Student: The target is a fungal EthD domain-containing protein with this sequence: MPAATATVLYPQTSDSDFKLDYYLSSHMPMVMKHFGPHGMTGYNVTKLTGTPSGDKSEYSVQCILQFEQADQIPKALAAEGATVMGDIPNFSNKQPVIFLGEVVGTN

The starting binder is an antibody Fv: VH: QVQLVQSGAEVKKPGASVKVSCKASGYTFTKYPINWMRQAPGQGLEWMGWINTKSGETTYADKFQGRVTFTLDTSISTAYMELSRLRSDDTAVYYCARLYSTSGGTLAAFDIWGQGTLVTVSS VL: DVVMTQSPLSLPVTLGQPASISCRSSQSLNPLMAFLSFHWYLQKPGQSPQLLIYLMSFRDSGVPDRFSGSGSGTDFTLKISRVEAEDVGVYYCMQGLPNPVTFGQGTKLEIK

Backbone model:
């Protein structure tokens, strides 16, 4: 079973309010605590700063959650998703877009 | 193998009580809540409530509040449902099911079901 | 309470043909709540219900890939690409929102 990711993108509009310090110090450690027993191995948080043409990004923050195997992500969400996603109002006034994927190549 | 095994069928008279057992095996009993459903003959499924197998906290559906009690014996990995003041429309198959969520709540699926216990209430 | 309404209630299908079952909620569920709370069960004749699809679209372990689930808003669909004899039974949708959990009325799939 290949490694897998959940890619989380927070929309950026004129009224967006994203509390990055809370996200990094409180939210993501809680996510790791809850999803770790279900195969989550790590995460990367990226503050999105624009496009190559200089236009404003449609998303302000990206988080990539790393899992050992693809079938772990739905099970983690089934077991812990309500708790993890219930914390979103504490740092974002926008609902994220989430993509699930399999890792098909690395270098 | 993960399974839930329920006690056998019961025949009761109106006004009596019934207690159905649900014994878990193949997993850590206190990790996952137990839910109770029933299904009257020829009818669909009806949720009765759930019990947190770690804390013993219960939530009962409003329809059954005051008549149903969920209990546990964690030493034998067993949950119980007792329904009192039985009436003929309580005739149903009663199911226990494991909630696949370690944090509890109502958003998760029931991944393992018991085989069902027929309770017949007749005069 | 959220009322889940299934259609059709009776679904006779020829072996090898596709089947589709609809489930509609009485309240619009936000995307995360719908995703997290919506599941399908199959009750084969004489058996207890078994989990079929969880989180709207994920097949439980051992469920054939001819089963698929989808939905948004108030409308949810279970599809079987090619019906086999073992698929006979009653299909229930469920929403697992806080008290009470509610099921659809069931759709009886049978081979005609």
């Amino acid at each position: 079973m290949p490694a897998a990711t959940a890619t989380v993108l927070y929309p950026q509009t004129s009224d967006s309010d994203f509390k990055l310090d809370y996200y990094l110090s409180s939210h993501m450690p809680m996510v790791m605590k809850h999803f770790g027993p279900h195969g989550m191995t790590g995460y990367n948080v990226t503050k999105l700063t624009g496009t190559p043409s200089g236009d404003k990004s449609e998303y302000s923050v990206q988080c990539i959650l790393q899992f050992e195997q693809a079938d772990q992500i739905p099970k983690a969400l089934a077991a812990e998703g309500a708790t993890v996603m219930g914390d979103i109002p504490n740092f974002s006034n926008k609902q994220p877009v989430i993509f699930l994927g399999e890792v098909v190549g690395t270098n | 193998q993960v399974q839930l095994v329920q006690s056998g069928a019961e025949v009761k008279k109106p006004g009596a009580s019934v207690k159905v057992s649900c014994k878990a095996s193949g997993y850590t009993f206190t990790k996952y809540p137990i839910n109770w459903m029933r299904q009257a003959p020829g009818q669909g499924l009806e949720w009765m409530g759930w019990i947190n197998t770690k804390s013993g906290e219960t939530t009962y559906a409003d329809k059954f509040q005051g008549r149903v009690t969920f209990t546990l014996d964690t030493s034998i990995s067993t949950a119980y449902m007792e329904l009192s003041r039985l009436r003929s429309d309580d005739t149903a198959v009663y199911y226990c099911a494991r909630l696949y969520s370690t944090s509890g709540g109502t958003l998760a699926a029931f991944d393992i079901w018991g085989q069902g216990t027929l309770v017949t209430v007749s005069s | 309470d959220v009322v889940m309404t299934q259609s059709p209630l009776s679904l006779p299908v020829t072996l090898g043909q596709p089947a589709s079952i609809s489930c509609r909620s009485s309240q619009s569920l936000n995307p995360l709540m719908a995703f997290l709370s919506f599941h399908w069960y199959l009750q084969k004749p004489g058996q207890s219900p078994q989990l079929l699809i969880y989180l709207m679209s994920f097949r439980d372990s051992g469920v054939p890939d001819r089963f698929s689930g989808s939905g948004s808003g108030t409308d949810f669909t279970l599809k079987i690409s090619r019906v086999e004899a073992e698929d006979v039974g009653v299909y229930y949708c469920m929403q697992g929102l806080p008290n009470p959990v509610t099921f659809g009325q069931g759709t009886k799939l049978e081979i005609k």

Where do they meet?

Tutor: Mainly along a helical stretch of the target from Pro74 to Ile88. VL covers a largely nonpolar patch including Pro74, Leu77, Ala78 and Met85, while CDR-H3 hydrogen-bonds to Glu80, Thr83 and the Ala79 backbone. All structures here are predicted, and every binding outcome is computed from them rather than measured. Binder residues carry VH or VL and are numbered sequentially along each chain; the others are the target's.

Student: Do VH Y100F, VL L32P and VL Y54D make the binder less effective?

Tutor: Yes, far less effective in the prediction, with no reliable pose. Originally, VH Tyr100 rests against Lys75, Ala78 and Ala79, VL Leu32 against Met85, and VL Tyr54 against Pro74 and Ala78. Aspartate probably suits that nonpolar surface poorly, and proline may distort CDR-L1.

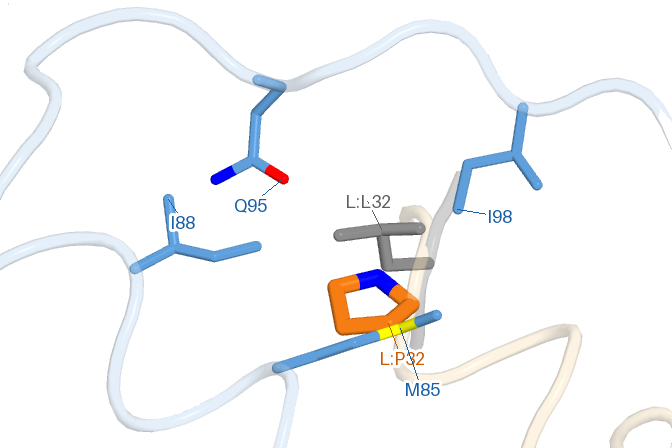
VL L32P is overlaid on the earlier pose near Met85 and Ile88, with the old side chain gray, the new one orange and target residues blue. Dashes in these pictures mark polar contacts in a single prediction; the text goes by what most predictions agree on, which may be fewer bonds.

Student: Would VH Y100E, VL L36F and VL L55Y improve, impair or maintain binding?

Tutor: They likely impair it severely, and the binder's placement becomes uncertain. VL Leu36 lies against Gly81 and Met85, and VL Leu55 against Pro74, Leu77 and Ala78. Rings may be too bulky there, while glutamate replaces VH Tyr100's broad packing surface with a charge.

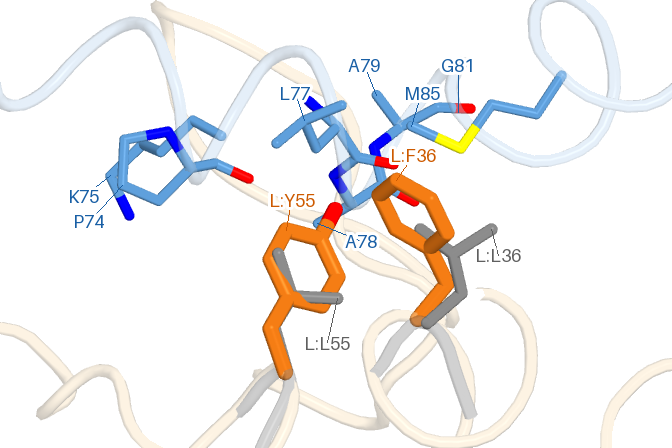
VL L36F and VL L55Y are overlaid on the earlier pose near Pro74, Leu77, Gly81 and Met85.

Student: Are VL M56I and VL N99D likely to strengthen binding?

Tutor: No, they are predicted to be about neutral. Neither position touches the target consistently before or after, which may explain it. VH Ser103 gains a hydrogen bond to the Ala79 backbone, but the start remains the best design so far.

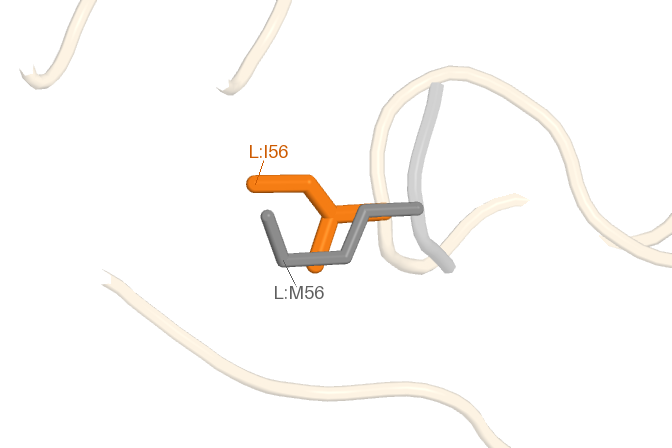
VL M56I is shown with no target residue close enough to draw.

Student: With VH L107T and VL Y54I, does the binder become less sticky?

Tutor: Yes, it is modelled as less sticky, without a dependable pose. VH Leu107 originally meets Ala82. Isoleucine keeps VL 54 nonpolar but may not cover Pro74 and Ala78 as a flat ring does. Either mutation could be responsible.

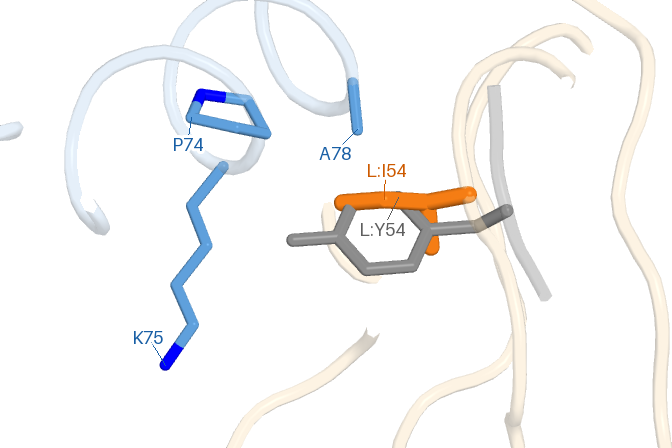
VL Y54I is shown with Pro74, Lys75 and Ala78.

Student: Do VH L107F, VL L32Y and VL Y54K render it less effective?

Tutor: Yes, predicted binding falls sharply, and no clear pose emerges. Rings replacing the leucines could crowd Ala82 and Met85, and lysine brings charge to where VL Tyr54 covered Pro74 and Ala78.

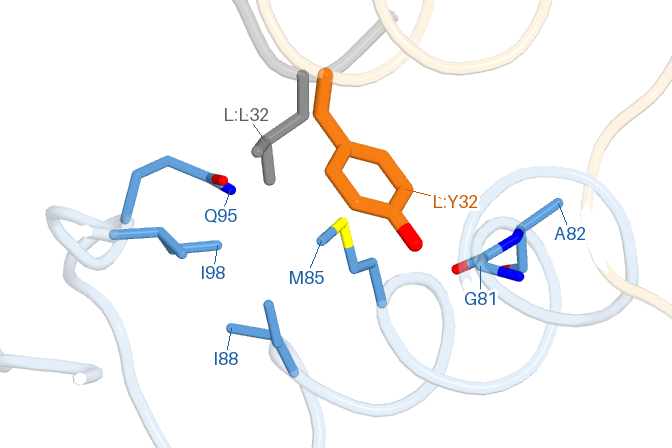
VL L32Y is overlaid on the earlier pose near Met85, Ile88 and Gln95.

Student: Estimate how VH Y100R with VL Y54D affects binding.

Tutor: It likely impairs binding greatly. Both tyrosines touch Ala78, and the variant cannot be placed with confidence. Burying charges around that small nonpolar residue would plausibly be costly, and Lys75 might repel the arginine.

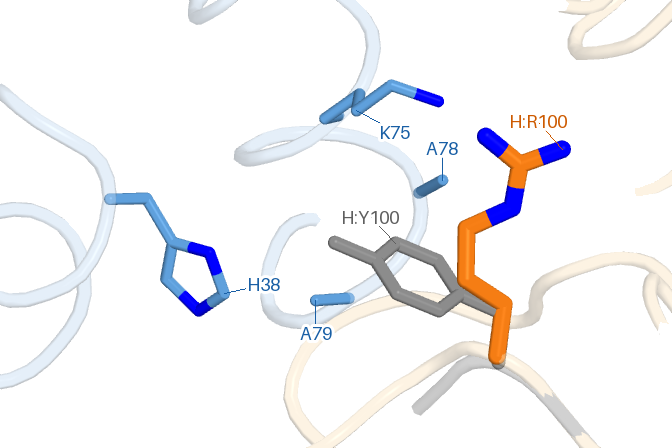
VH Y100R is overlaid on the earlier pose near His38, Lys75, Ala78 and Ala79.

Student: Are VL F35Q and VL F58P likely to strengthen binding?

Tutor: No, they are expected to weaken it greatly. VL Phe35 contacts Leu77, and VL Phe58 spans Pro74 and Leu100. The new contacts are uncertain, but losing both rings probably strips away hydrophobic packing.

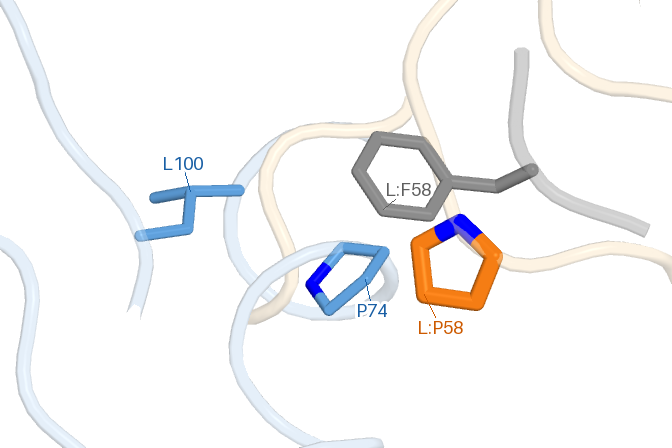
VL F58P is overlaid on the earlier pose beside Pro74 and Leu100.

Student: With VH A109P, VL M56I and VL N99D, is the binder less sticky?

Tutor: No, it is predicted to be stickier. VH Ala109 had no steady contact, whereas proline just grazes Ala78; meanwhile, VH Tyr100 loses Lys75. The VL pair still makes no lasting contact and was neutral without proline, so proline probably supplies the gain, perhaps by stiffening CDR-H3. All three mutations carry forward in the best design so far.

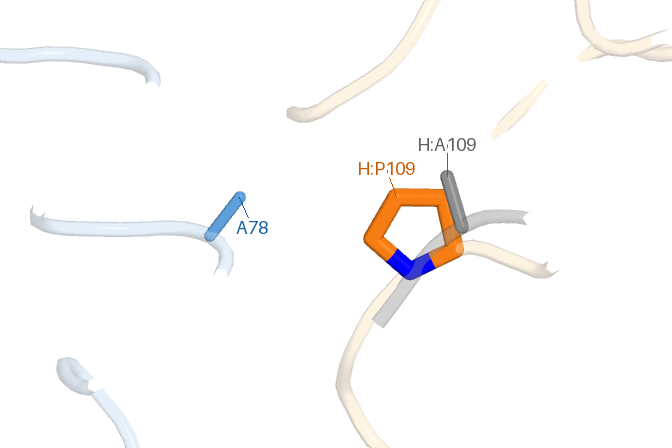
VH A109P is shown beside Ala78.

Student: Does adding VH L107T and VL L97F make that design less effective?

Tutor: No, more effective in the prediction, and both are kept. Threonine meets Ala82 as leucine did, and VL 97 has no stable contact either way. VH Tyr100 regains Lys75, while VL Asn30 loses its contact with Gln95. These shifts do not clearly explain the gain, and neither mutation can take sole credit.

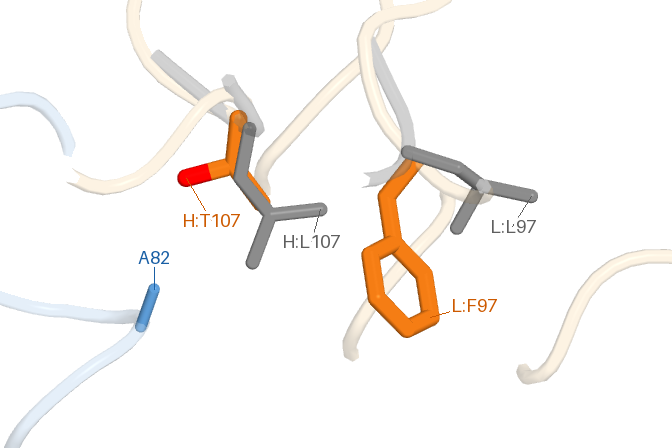
VH L107T and VL L97F are shown with Ala82.

Student: Would VH T102S, VL Y54R and VL L55F improve, impair or maintain binding?

Tutor: They likely impair it severely relative to the best design so far, leaving no trustworthy pose. Serine could in principle keep VH Thr102's hydrogen bond to Glu80. That makes the added charge and bulk over Pro74, Leu77 and Ala78 the likelier cause.

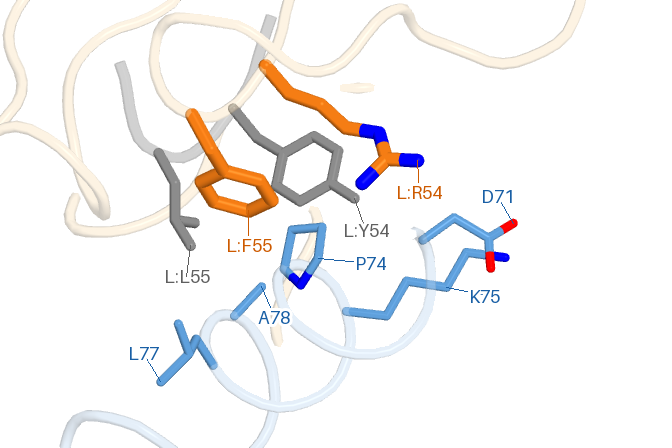
VL L55F and VL Y54R are shown with Asp71, Pro74, Leu77 and Ala78.

Student: Are VL L32V and VL L55D likely to strengthen binding?

Tutor: No, modelled binding is far weaker, with the pose unresolved. VL Leu32 now reaches Met85 and Pro96, and valine may fall short. Aspartate would put a charge where VL Leu55 fits against nonpolar Pro74, Leu77 and Ala78.

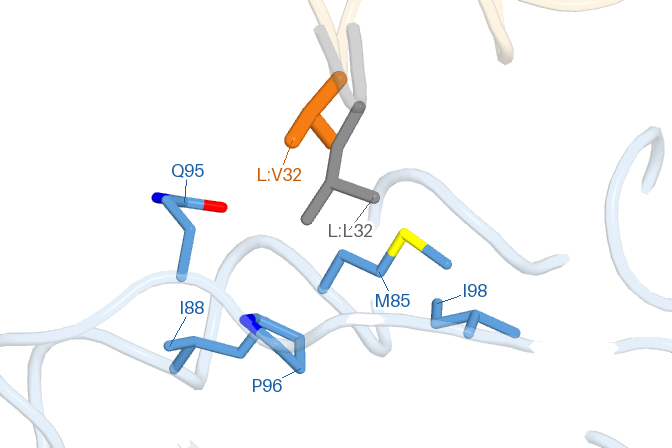
VL L32V is overlaid on the earlier pose near Met85, Ile88 and Pro96.

Student: With VH Y100F and VH T107F, does the binder become less sticky?

Tutor: Yes, it is computed to be less sticky. VH Phe100 keeps Ala78 and Ala79 but loses Lys75, hinting that tyrosine's hydroxyl adds useful reach. VH Phe107 contacts Ala82 just as threonine did, so its bulk finds no new partner. A new hydrogen bond from VL Asn30 to Gln95 apparently fails to compensate.

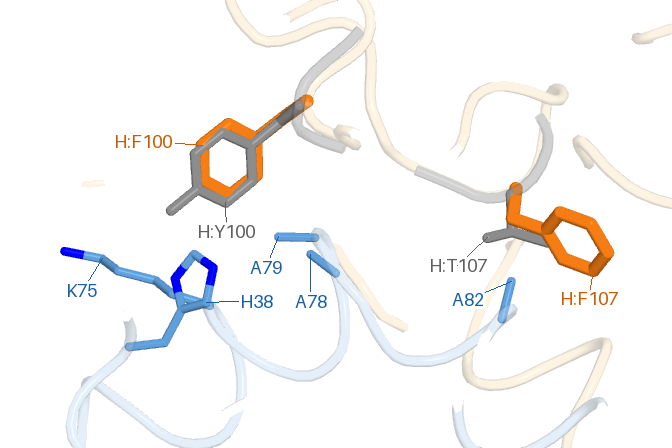
VH Y100F and VH T107F are shown with Lys75, Ala78, Ala79 and Ala82.

Student: Do VH S101L, VH T102N and VL L36W render it less effective?

Tutor: Yes, it is predicted to be far less effective, with no settled pose. Leucine lacks the hydroxyl of VH Ser101, which hydrogen-bonds to the Ala79 backbone, and asparagine may miss VH Thr102's bond to Glu80. Tryptophan probably overfills VL Leu36's place against Leu77, Gly81 and Met85.

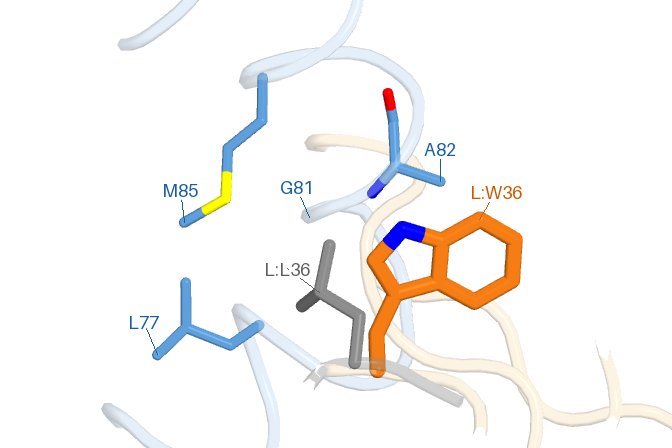
VL L36W is overlaid on the earlier pose near Leu77, Gly81 and Met85.

Student: Estimate what VH S103Y with VL L36N does to binding.

Tutor: It likely impairs binding greatly. VH 103 trades its hydrogen bond to Thr83 for packing against His34 and Glu80. VL Asn36 holds none of leucine's contacts with Leu77, Gly81 and Met85, and VL Leu32 also loses Met85. The polar amide seems a poor match for this patch, though the lost bond may matter too.

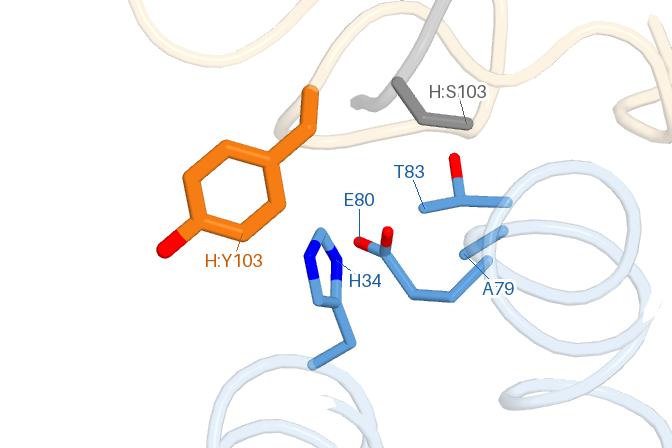
VH S103Y is shown with His34, Glu80 and Thr83.

Student: Are VH S101I, VH P109L and VL L32I likely to strengthen binding?

Tutor: No, they are expected to weaken it. VH Ile101 still touches Ala79 but loses the backbone hydrogen bond, and VH Leu109 only brushes Ala78, which proline packs against in the best design so far. Those losses may explain the decline, since VL Ile32 retains Met85 and Pro96, and VH Ser103 gains a hydrogen bond to Glu80.

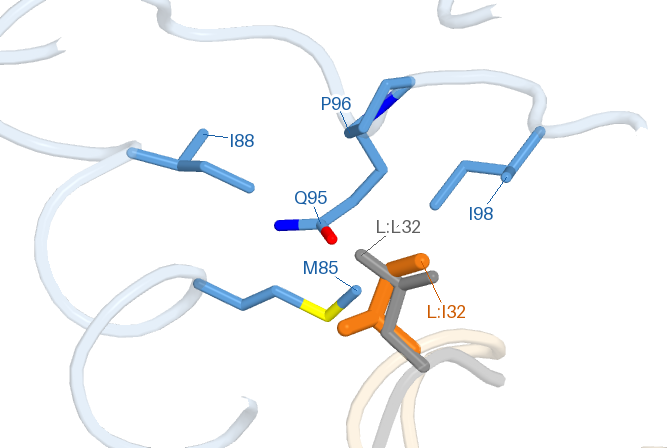
VL L32I is shown with Met85, Ile88 and Pro96.

Student: With VH P109I, VL L32V and VL L36N, is the binder less sticky?

Tutor: Yes, far less sticky in the prediction, and its placement is unclear. Isoleucine removes proline's constraint beside Ala78, while the shorter valine and polar asparagine probably loosen the leucines' hydrophobic cover over Met85.

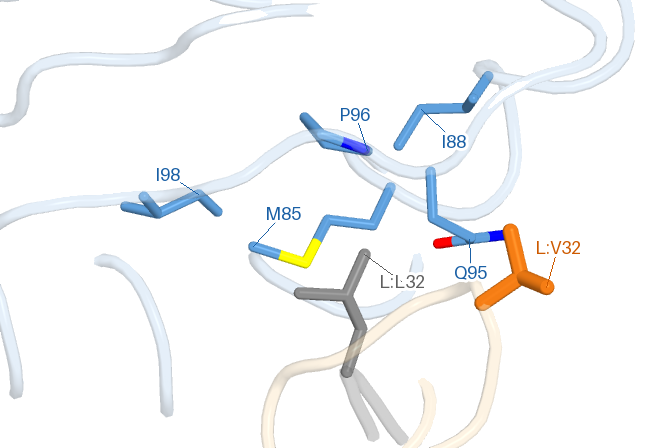
VL L32V is overlaid on the earlier pose near Met85, Pro96 and Ile98.

Student: Which design is best overall?

Tutor: The one carrying VH L107T, VH A109P, VL M56I, VL L97F and VL N99D. It is predicted to bind far better than the start, with moderate confidence in its interface. Its sequence is: VH: QVQLVQSGAEVKKPGASVKVSCKASGYTFTKYPINWMRQAPGQGLEWMGWINTKSGETTYADKFQGRVTFTLDTSISTAYMELSRLRSDDTAVYYCARLYSTSGGTTAPFDIWGQGTLVTVSS VL: DVVMTQSPLSLPVTLGQPASISCRSSQSLNPLMAFLSFHWYLQKPGQSPQLLIYLISFRDSGVPDRFSGSGSGTDFTLKISRVEAEDVGVYYCMQGFPDPVTFGQGTKLEIK

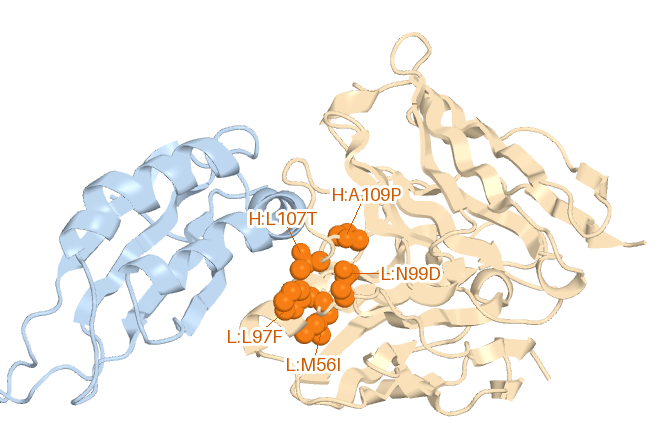
The whole final complex shows the target in pale blue, the binder in pale orange and side chains that differ from the start as orange spheres.

Student: What does this target want from a binder?

Tutor: The predictions favor a close-fitting hydrophobic VL surface: leucines at VL 32, 36 and 55 and aromatic rings at VL 35, 54 and 58, together covering Pro74, Leu77, Ala78 and Met85. In CDR-H3, they favor VH Tyr100 against Lys75, Ala78 and Ala79, followed by small hydroxyl residues at VH 101 to 103 that hydrogen-bond to Ala79, Glu80 and Thr83. Proline is favored at VH 109 beside Ala78, as is threonine at VH 107 beside Ala82 when accompanied by VL Phe97.

They disfavor charge at VH 100, VL 54 or VL 55, rings in place of the three VL leucines, a polar residue at VL 36, and loss of the contacting aromatics or CDR-H3 hydrogen bonds. Because the mutations come in groups, each preference for a single position remains an inference.